# An antibody Fv against an HPr family phosphocarrier protein

The target is a bacterial HPr family phosphocarrier protein: MIERKMTVKSLAGLHMRPAGELCKKAQKFESRIIFRFRDKEFNAKSLLSILSACVQQEDEIVLVCAGVDEQEAAEHIAAFIETAV

The starting antibody Fv, numbered sequentially along each chain, is: VH: QVQLQQSGPRLVRPSQTLSLTCAISGDSISTSYAWWSWIRQSPSRGLEWLGRTLPQLEGANDYAVSVKSRITVNPDTSRNQFTLQLNSVTPEDTALYYCARSYSDKNKSSSSHLDYWGQGTLVTVSS VL: QSALTQPASVSGSPGQSITISCTGTSSDVGRLDRLNWYQQHPDKAPKVLLYEVSKRPSGVSSRFSGSKSGNTASLTISGLQAEDQADYHCSSLVRKEGIVFGGGTKLTVL

Predicted starting complex, target first:
Amino acid sequence: MIERKMTVKSLAGLHMRPAGELCKKAQKFESRIIFRFRDKEFNAKSLLSILSACVQQEDEIVLVCAGVDEQEAAEHIAAFIETAV
Amino acid sequence: QVQLQQSGPRLVRPSQTLSLTCAISGDSISTSYAWWSWIRQSPSRGLEWLGRTLPQLEGANDYAVSVKSRITVNPDTSRNQFTLQLNSVTPEDTALYYCARSYSDKNKSSSSHLDYWGQGTLVTVSS
Amino acid sequence: QSALTQPASVSGSPGQSITISCTGTSSDVGRLDRLNWYQQHPDKAPKVLLYEVSKRPSGVSSRFSGSKSGNTASLTISGLQAEDQADYHCSSLVRKEGIVFGGGTKLTVL
């Protein structure tokens, strides 16, 4: 299981288009992919779950990936989240 | 000191559900960072990993492609055990079934090595 | 067919060294960094000998060693003993397939 603390650098946080992109990227992996924010867990493979978290730019989250492709999932998802575009 | 004790029926009829239980002693399924696996062995296919569950993260399950549509692996934290359910069995599911544990690490990709194994349960699928 | 290929059998005499190979047969196998070795005696469950190519669990003899080169991992047994007569399986995490075992190698001690 991979746990990785990170800061969201996307200008829109995890709203609108960044939320959709995160969901699409996460769905490509077999692993369970969640993030923790404010003591709650959110499913990175569910657009509604991502949006309900209301993550803003510069918020800290903990990414959690567990499964056969957990390493690849953690690397790709973290690269997306930590990109300031 | 970790010991895995298997139980379940030895004969299952085609189209029924195969259900096996693995009881754990010397470790805790609710607090251990471990994957809990089912493996089977047959003369024709050798050792075949079927699936695993990580109870520390809800919804974290991996299943082999060959059985993914028919398999469920469930932890039972109150009884310190985990179960295999394999639906719609055929004679090709006849095998020696094992449960096993593998260590999980928070800081790197999980190890896939199976460090403790159950004693094995021979399951025959026949009319 | 498995993504991991092993010879069907290997033989050796007491005191000799033998090597059992395990070769990745597809691009999904990767570099074998998580390759494991198991020993299985007749009517017994497999027992882990080596993990992550060359790491030895507590209680496993130093006569067992592992290495890899390219797509091939190797288990070496030095100072061969009668109790080493068993089946040997390699296993690895294979992308998109999960945990995969090789076909197994029967070691005969002459």
């Amino acid at each position: 299981m991979i746990e990785r603390k990170m800061t969201v650098k996307s200008l829109a946080g995890l709203h609108m288009r960044p939320a959709g992109e995160l969901c699409k990227k996460a769905q490509k992996f077999e692993s369970r992919i969640i993030f923790r924010f404010r003591d709650k867990e959110f499913n990175a493979k569910s657009l509604l779950s991502i949006l309900s978290a209301c993550v803003q730019q510069e918020d800290e989250i903990v990414l959690v990936c567990a499964g056969v492709d957990e390493q690849e999932a953690a690397e790709h998802i973290a690269a997306f989240i930590e990109t300031a575009v | 000191q970790v010991q895995l004790q298997q139980s379940g029926p030895r004969l299952v009829r085609p189209s029924q559900t195969l259900s096996l239980t693995c009881a754990i002693s010397g470790d805790s399924i609710s607090t251990s960072y471990a994957w809990w696996s089912w493996i089977r062995q047959s003369p024709s296919r050798g050792l075949e990993w079927l699936g695993r569950t990580l109870p520390q993260l809800e919804g974290a399950n991996d299943y082999a492609v060959s059985v993914k549509s028919r398999i469920t692996v469930n932890p039972d934290t109150s009884r310190n055990q985990f179960t295999l359910q394999l639906n719609s069995v055929t004679p090709e599911d006849t095998a020696l079934y094992y449960c096993a544990r593998s260590y999980s690490d928070k800081n790197k990709s999980s190890s896939s090595h199976l460090d403790y194994w159950g004693q094995g349960t021979l399951v025959t699928v026949s009319s | 067919q498995s993504a991991l290929t092993q010879p069907a059998s290997v033989s050796g005499s007491p005191g000799q060294s033998i090597t059992i190979s395990c070769t990745g047969t597809s691009s999904d196998v990767g570099r074998l960094d998580r390759l494991n070795w198991y020993q299985q005696h007749p009517d017994k469950a497999p027992k882990v000998l080596l993990y992550e190519v060359s790491k030895r669990p507590s209680g496993v003899s130093s006569r067992f060693s592992g290495s890899k080169s390219g797509n091939t991992a190797s288990l070496t047994i030095s100072g061969l003993q009668a109790e080493d007569q068993a089946d040997y399986h390699c296993s690895s995490l294979v992308r998109k397939e999960g945990i995969v075992f090789g076909g197994g190698t029967k070691l005969t001690v002459l």

All structures here are predicted, and every effect comes from comparing computed interfaces, with nothing measured.

## The heavy-chain loops and CDR-L3

After heavy-chain S104L+K108V, how well does the antibody bind?

It is predicted to bind far less well than its parent, the starting design. In the parent's CDR-H3, Ser104 hydrogen bonds to the backbone of target Met1, while Lys108 grazes target Met1, Ile2 and Glu70. Leucine has no hydroxyl to make that bond, which may matter, but the mutant cannot be placed reliably on the target, so its contacts are unknown.

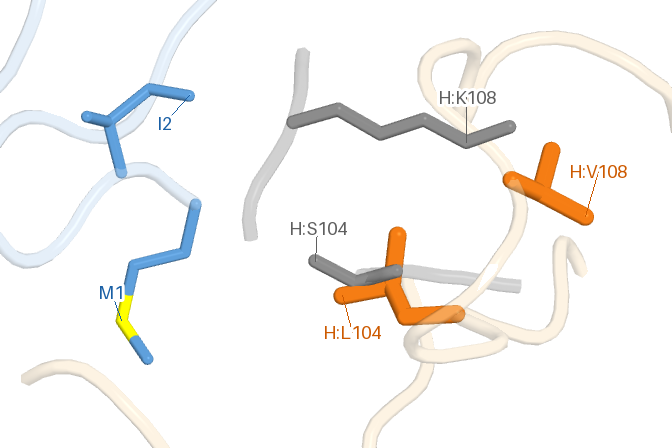
Heavy-chain S104L+K108V on the parent's pose, with old side chains in gray, new ones in orange, and target Met1 and Ile2 in blue. The close-ups each come from a single predicted structure, whose polar contacts are dashed; the text counts only contacts that most of the models share.

Does the heavy-chain L57Y+K106N+S110D mutant hold onto the target as well as the parent?

No, its predicted hold is far weaker, and its position is uncertain. The parent's Leu57, in CDR-H2, rests against target Arg32, Ile34 and Val64. In CDR-H3, Lys106 pairs backbones with target Glu3, and Ser110 hydrogen bonds to target Met1 and Glu70. Tyrosine could crowd the leucine's site, and aspartate could be repelled by Glu70.

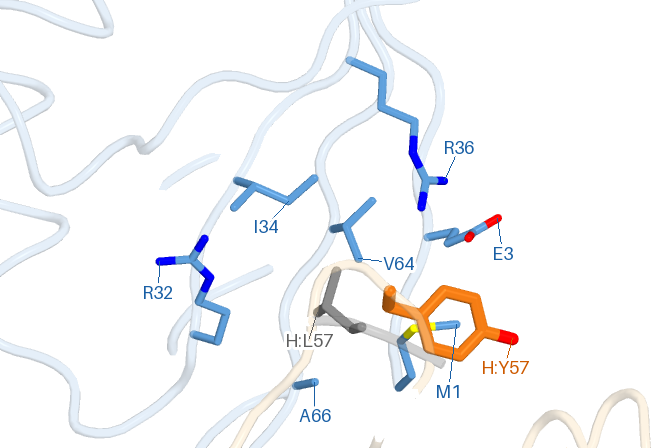
Heavy-chain L57Y on the parent's pose, with target residues including Arg32, Ile34 and Val64.

If we swap in heavy-chain G59W + light-chain R95H, does the antibody hold on any differently?

Yes, it is expected to lose much of its hold. Gly59 in CDR-H2 only brushes target Arg32, as Arg95 in CDR-L3 does target Glu72. No dependable complex emerges for the mutant. Tryptophan may not fit a loop shaped around glycine, and histidine gives up most of the positive charge beside an acidic residue.

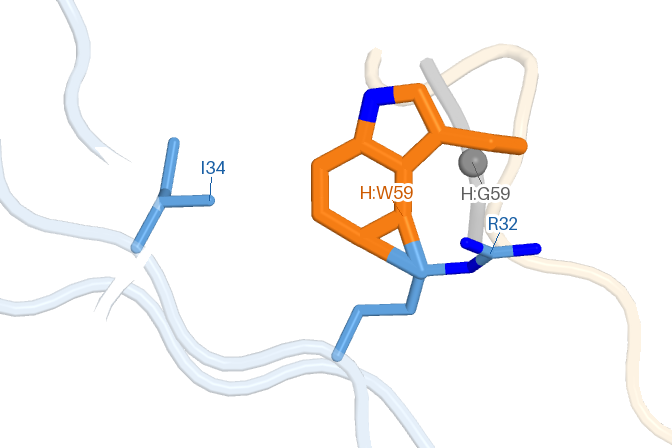
Heavy-chain G59W with target Arg32 and Ile34.

Does heavy-chain R52G+K108D favour binding or disfavour it?

It disfavours binding in the prediction, and leaves the docking unresolved. Arg52 in CDR-H2 lightly touches target Gly67 and Val68 in the parent, and Lys108 lies near target Glu70. Both substitutions make the antibody more negative, which plausibly sits poorly with the target's acidic stretch around Asp69 and Glu70.

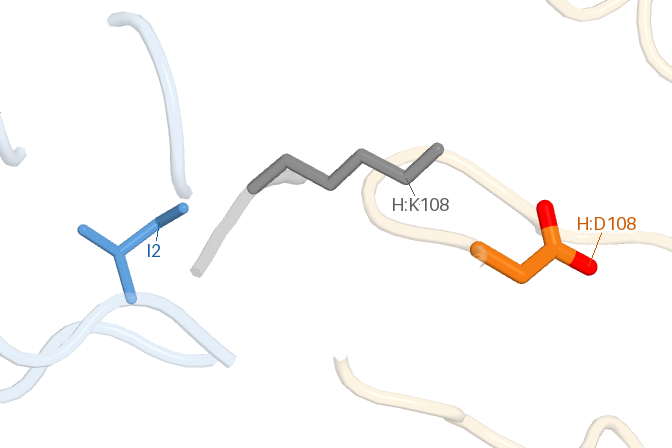
Heavy-chain K108D on the parent's pose, beside target Ile2.

What does heavy-chain G59R+K108R do to binding?

It is predicted to impair binding severely. Both original residues make only glancing contact, and the arginines cannot be located with confidence against the target, so contacts do not explain the loss. Added positive charge is apparently not enough, and position 59 may need glycine's small size or flexibility.

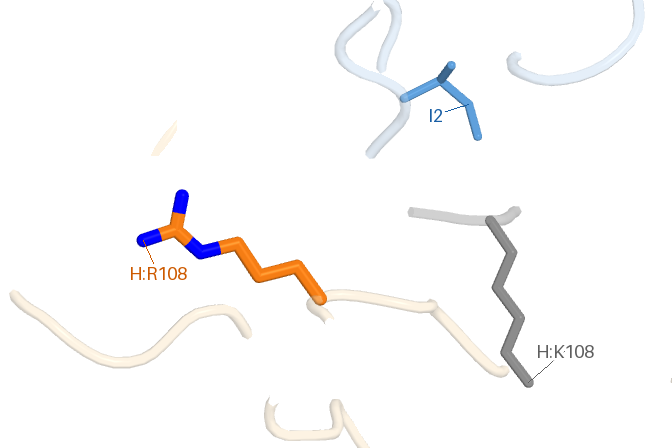
Heavy-chain K108R on the parent's pose, beside target Ile2.

How well does the antibody bind after heavy-chain A60Q+D105M + light-chain L93Y?

Much less well, the prediction suggests, with no clear binding arrangement. In the parent, Ala60 of CDR-H2 sits against target Arg32, Asp105 of CDR-H3 skims target Met1, and Leu93 of CDR-L3 makes a hydrophobic contact with target Val68. Glutamine and tyrosine may be too large where smaller side chains already meet the target.

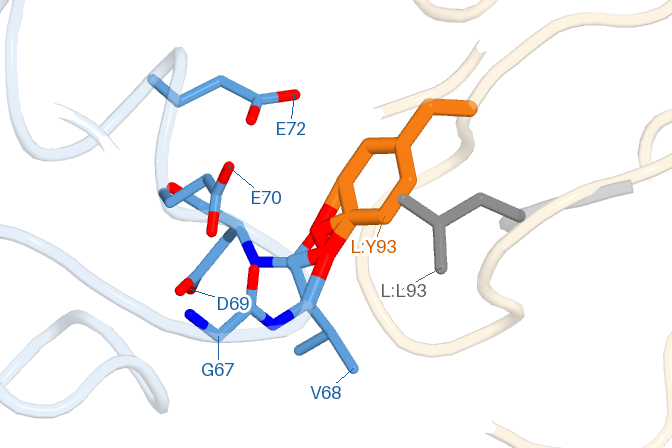
Light-chain L93Y with target Gly67, Val68, Asp69, Glu70 and Glu72.

With heavy-chain S110I + light-chain G98A, does the antibody hold on as well as before?

No, it is predicted to hold on less well. Ile110 keeps neither of the serine's hydrogen bonds, to target Met1 and Glu70, while Ala98 in CDR-L3 grazes target Val68 just as glycine does. Light-chain Arg95 gains a salt bridge to target Asp69, but heavy-chain Ala60 leaves target Arg32, and heavy-chain Asp62 loses its packing against target Gly67 and its bond to target Val68. The disturbance seems to spread across the interface.

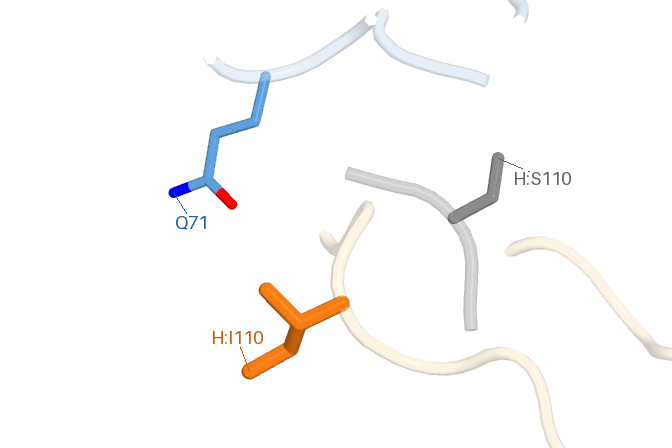
Heavy-chain S110I near target Gln71, with the parent laid onto the mutant's pose.

Does swapping in heavy-chain W35I+S110I change the hold on the target?

Yes, the computed hold is far weaker, and no trustworthy pose is found. Trp35 in CDR-H1 covers target Ala66 and Gly67 in the parent. A broad ring suits such small residues, and isoleucine may not reach them. S110I appears here too, however, so the loss cannot be assigned to the tryptophan alone.

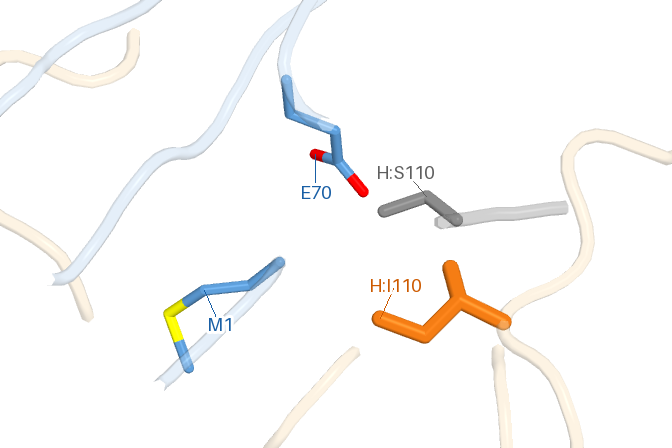
Heavy-chain S110I on the parent's pose, with target Met1 and Glu70.

## CDR-L1, CDR-H2 and the rim of the interface

Is binding favoured or disfavoured by heavy-chain E58V+N107G + light-chain L32F?

It is predicted to be favoured, and this mutant becomes the parent. In CDR-L1, Leu32 has no lasting contact, whereas Phe32 lies against Gln71, Glu72 and Glu75 on a target helix, plausibly covering the carbon portions of their side chains. In CDR-H3, Gly107 turns a faint touch on target Met1 into a hydrogen bond between backbones. Val58 in CDR-H2 keeps the backbone bond to target Arg32.

The light chain engages more widely too: its Arg31 forms a salt bridge with target Glu75, its Arg34 bonds to target Gln71, and its Arg95 meets target Phe29. In the heavy chain, Ala60 leaves target Arg32, Lys68 loses a salt bridge to target Glu30, and Ser110 loses its bond to target Met1. The gain belongs to the substitutions as a group.

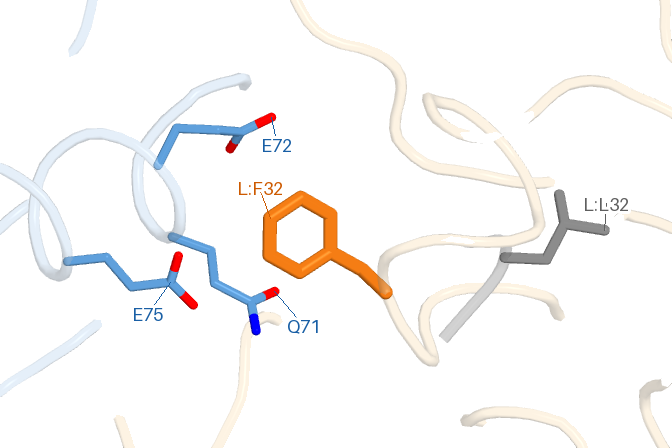
Light-chain L32F with target Gln71, Glu72 and Glu75, the earlier antibody laid onto the mutant's pose.

What effect does heavy-chain R52P+K106Q have on binding?

It greatly impairs predicted binding. In the parent, Arg52 just reaches target Gly67 and Val68, and Lys106 now only skims target Met1 and Glu3. The mutant's placement is too doubtful to read contacts from. Proline restricts the backbone and lacks an amide hydrogen, so it may distort CDR-H2.

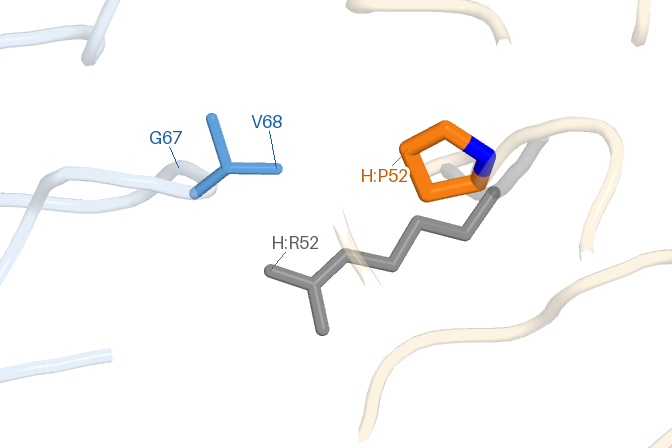
Heavy-chain R52P on the parent's pose, with target Gly67 and Val68.

After heavy-chain L54I + light-chain L93K, how well does the antibody bind?

It is expected to bind far less well, and it finds no convincing position. The parent's Leu54, in CDR-H2, presses against target Met1, and its Leu93 against target Val68. Isoleucine branches closer to the backbone and may fit differently, while lysine would bring a charge into a hydrophobic contact.

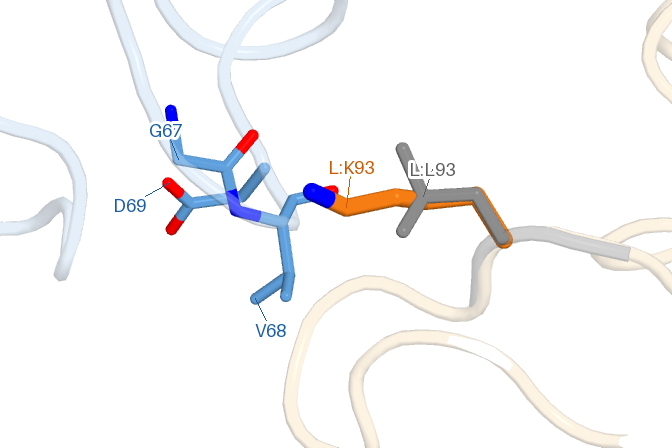
Light-chain L93K on the parent's pose, with target Gly67, Val68 and Asp69.

Does the heavy-chain I29V+D105N mutant hold on as well as the parent?

Yes, about as well by prediction, and the parent is kept. Neither position 29 in CDR-H1 nor position 105 in CDR-H3 steadily touches the target, before or after. Both substitutions are modest, trimming a carbon from one side chain and turning an acid into an amide.

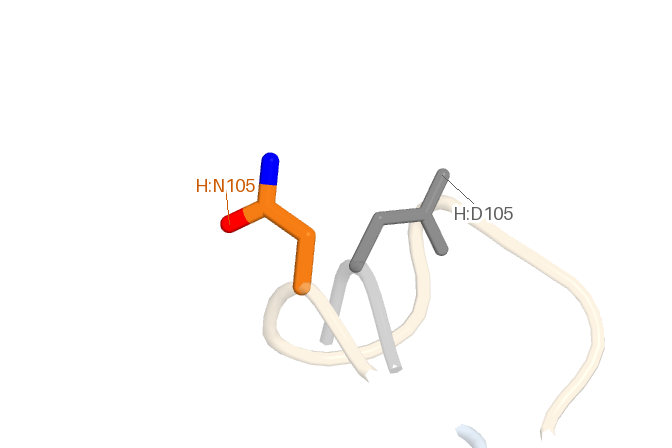
Heavy-chain D105N, with no target residue close enough to show.

If we swap in heavy-chain G59Q + light-chain F32K, is the hold any different?

Yes, the modelled hold weakens sharply. Lys32 loses the phenylalanine's contact with target Gln71, Glu72 and Glu75, while Gln59 brushes target Arg32 as glycine does. Light-chain Arg31 moves its salt bridge from target Glu75 to Glu72, and heavy-chain Leu57 picks up target Val64. Although the helix is acidic, a ring may serve better here than a positive charge, though replacing Gly59 could also contribute.

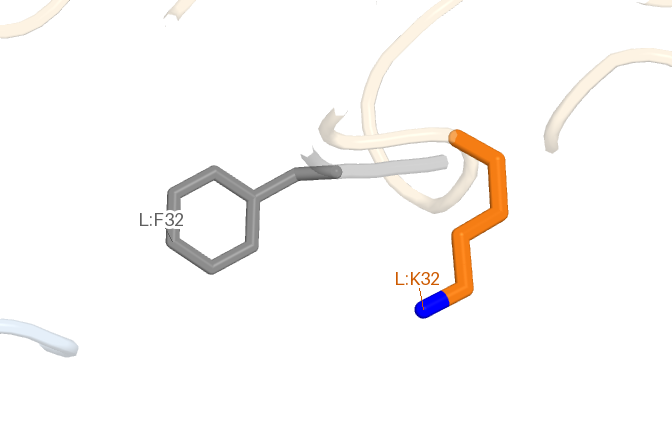
Light-chain F32K, with the parent laid onto the mutant's pose and no target residue close enough to show.

Does heavy-chain Y103E+S112N + light-chain K96R favour binding or disfavour it?

Neither, according to the prediction, so the parent stays. The CDR-H3 positions 103 and 112 have no stable target contact in either form. In CDR-L3, Arg96 keeps the lysine's charge and its faint contact with target Glu30 and Val68. Light-chain Arg34 loses its hydrogen bond to target Gln71, with no evident net cost.

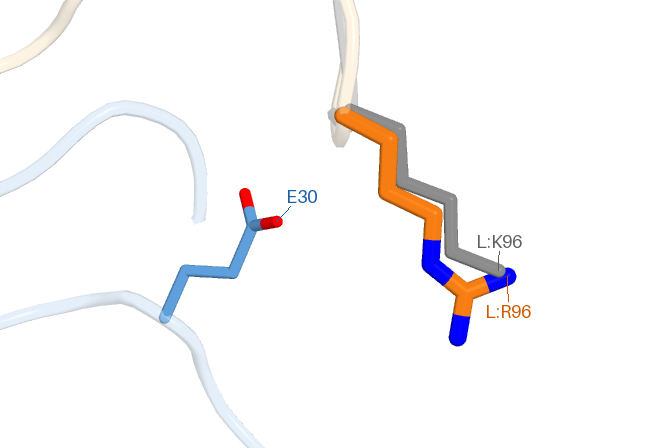
Light-chain K96R beside target Glu30.

What does heavy-chain A34V+D105N do to binding?

It enhances predicted binding, and both substitutions are carried forward. Neither position holds a steady target contact before or after, so the effect is probably indirect. Heavy-chain Tyr33 gains packing and a hydrogen bond with target Glu3, and heavy-chain Gln56 settles against target Met1, while heavy-chain Leu57 leaves target Ile34. Val34 may reposition its CDR-H1 neighbour Tyr33, but it is never tested alone.

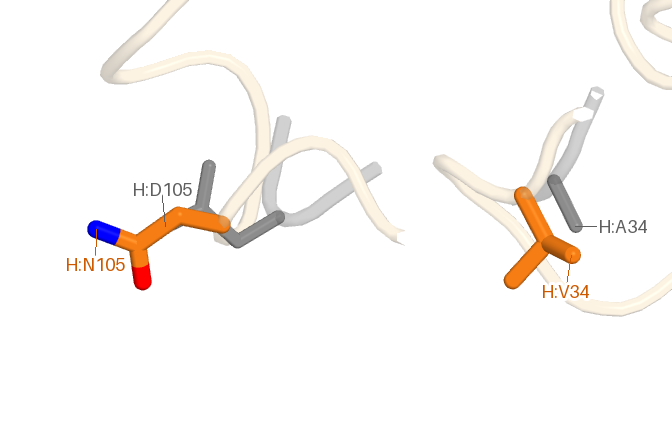
Heavy-chain A34V+D105N, with no target residue close enough to show.

How well does the antibody bind after heavy-chain I29V + light-chain K96R?

Better than before, by prediction, making this mutant the parent. Val29, like isoleucine, has no steady target contact, and Arg96 still only grazes target Glu30 and Val68, so contacts do not explain the gain. Each substitution appears earlier in a roughly neutral mutant, suggesting that their effects depend on the surrounding sequence.

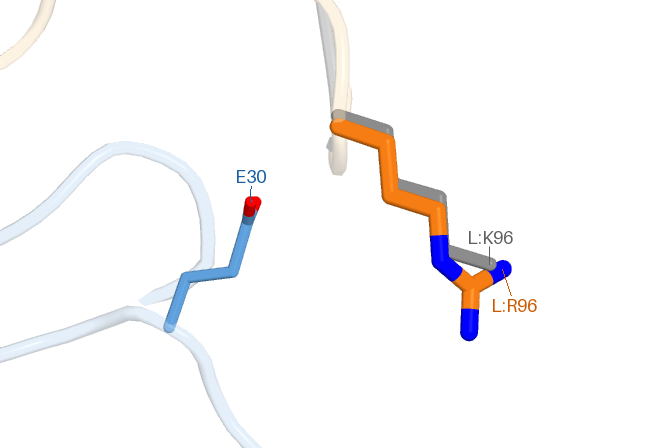
Light-chain K96R with target Glu30.

## The loops facing the target's acidic stretch

With heavy-chain G59E+K108M + light-chain R95W, does the antibody hold on as well as the parent?

No, its predicted hold is much poorer. Arg95 lies against target Phe29, Asp69 and Glu72 and forms a salt bridge with Asp69. Tryptophan keeps the packing but offers only a neutral hydrogen bond in place of the charge pair, a plausible cost. Glu59 still just brushes target Arg32, and Met108 loses the lysine's light touch on target Met1 and Ile2. Nearby, heavy-chain Ser110 releases target Ile2 and Glu70, while heavy-chain Ser111 bonds to target Met1 and Glu70, suggesting a shift in CDR-H3.

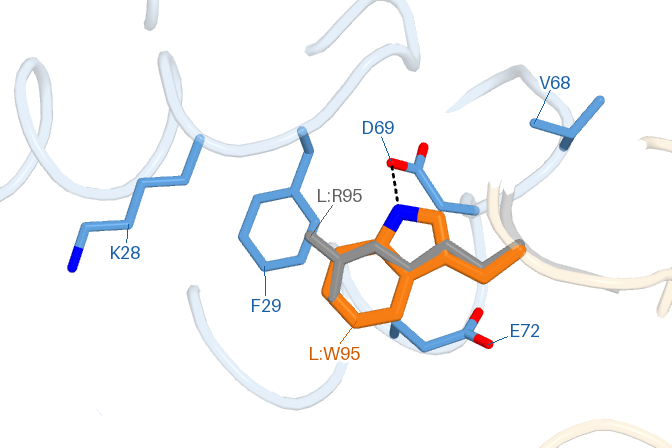
Light-chain R95W with target Lys28, Phe29, Val68, Asp69 and Glu72.

If we swap in heavy-chain K106E+S110T + light-chain R31Y, does the antibody hold on any differently?

Yes, it is predicted to hold less well, and the parent stands. Thr110 keeps the serine's hydrogen bond and packing with target Glu70 but loses target Ile2 and Gln71. Glu106 skims target Glu3 as lysine does, now with a like charge that may repel. In CDR-L1, Tyr31 loses the arginine's slight contact with target Glu75. Heavy-chain Leu57 regains target Ile34, while heavy-chain Ser104 stops packing against target Met1.

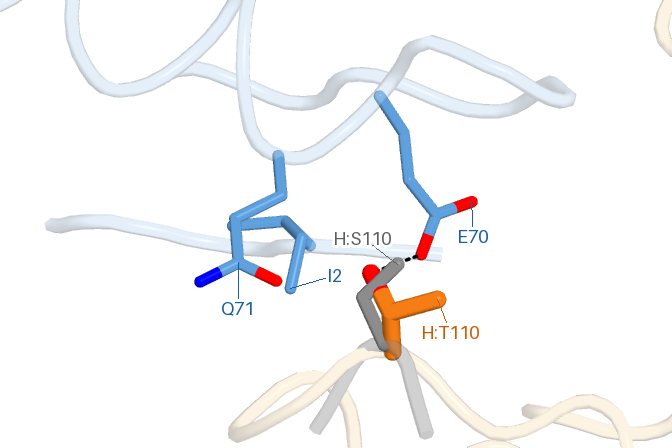
Heavy-chain S110T with target Ile2, Glu70 and Gln71.

## The whole interface

The best design carries heavy-chain I29V+A34V+E58V+D105N+N107G and light-chain L32F+K96R. It has a confidently modelled interface and is predicted to bind far better than the starting antibody.

Its sequence is: VH: QVQLQQSGPRLVRPSQTLSLTCAISGDSVSTSYVWWSWIRQSPSRGLEWLGRTLPQLVGANDYAVSVKSRITVNPDTSRNQFTLQLNSVTPEDTALYYCARSYSNKGKSSSSHLDYWGQGTLVTVSS VL: QSALTQPASVSGSPGQSITISCTGTSSDVGRFDRLNWYQQHPDKAPKVLLYEVSKRPSGVSSRFSGSKSGNTASLTISGLQAEDQADYHCSSLVRREGIVFGGGTKLTVL

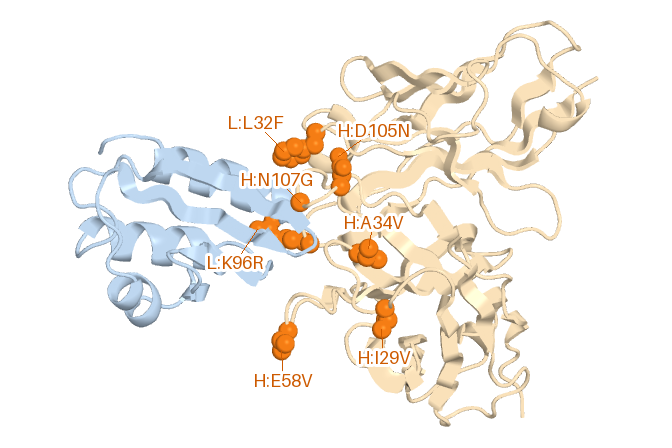
The final complex, with the target in pale blue, the antibody in pale orange, and side chains that differ from the start as orange spheres.

What does this target want from a binder?

Along the target's first strand, the predictions favour packing combined with hydrogen bonds. Heavy-chain Tyr33, Leu54, Gln56 and Ser104 surround target Met1, while heavy-chain Tyr33 and the Gly107 backbone bond to target Glu3. A small polar residue, heavy-chain Ser110, fits among target Ile2, Glu70 and Gln71, and heavy-chain Leu57 and the Val58 backbone meet target Arg32.

Over target Ala66, Gly67 and Val68, they favour hydrophobic cover from heavy-chain Trp35 and light-chain Leu93, with heavy-chain Arg52 and framework Asp62 bonding to the target backbone. On the acidic stretch, they favour a ring flanked by positive charges: light-chain Phe32 and Arg34 at target Gln71 and Glu72, and light-chain Arg95 at target Asp69.

The predictions disfavour mutants that replace heavy-chain Gly59, enlarge heavy-chain Ser110, put a bulky or charged residue at light-chain 93, or exchange heavy-chain Arg52, Lys106, Lys108 or light-chain Arg95. Because every mutant combines substitutions, these preferences for single positions remain inferences.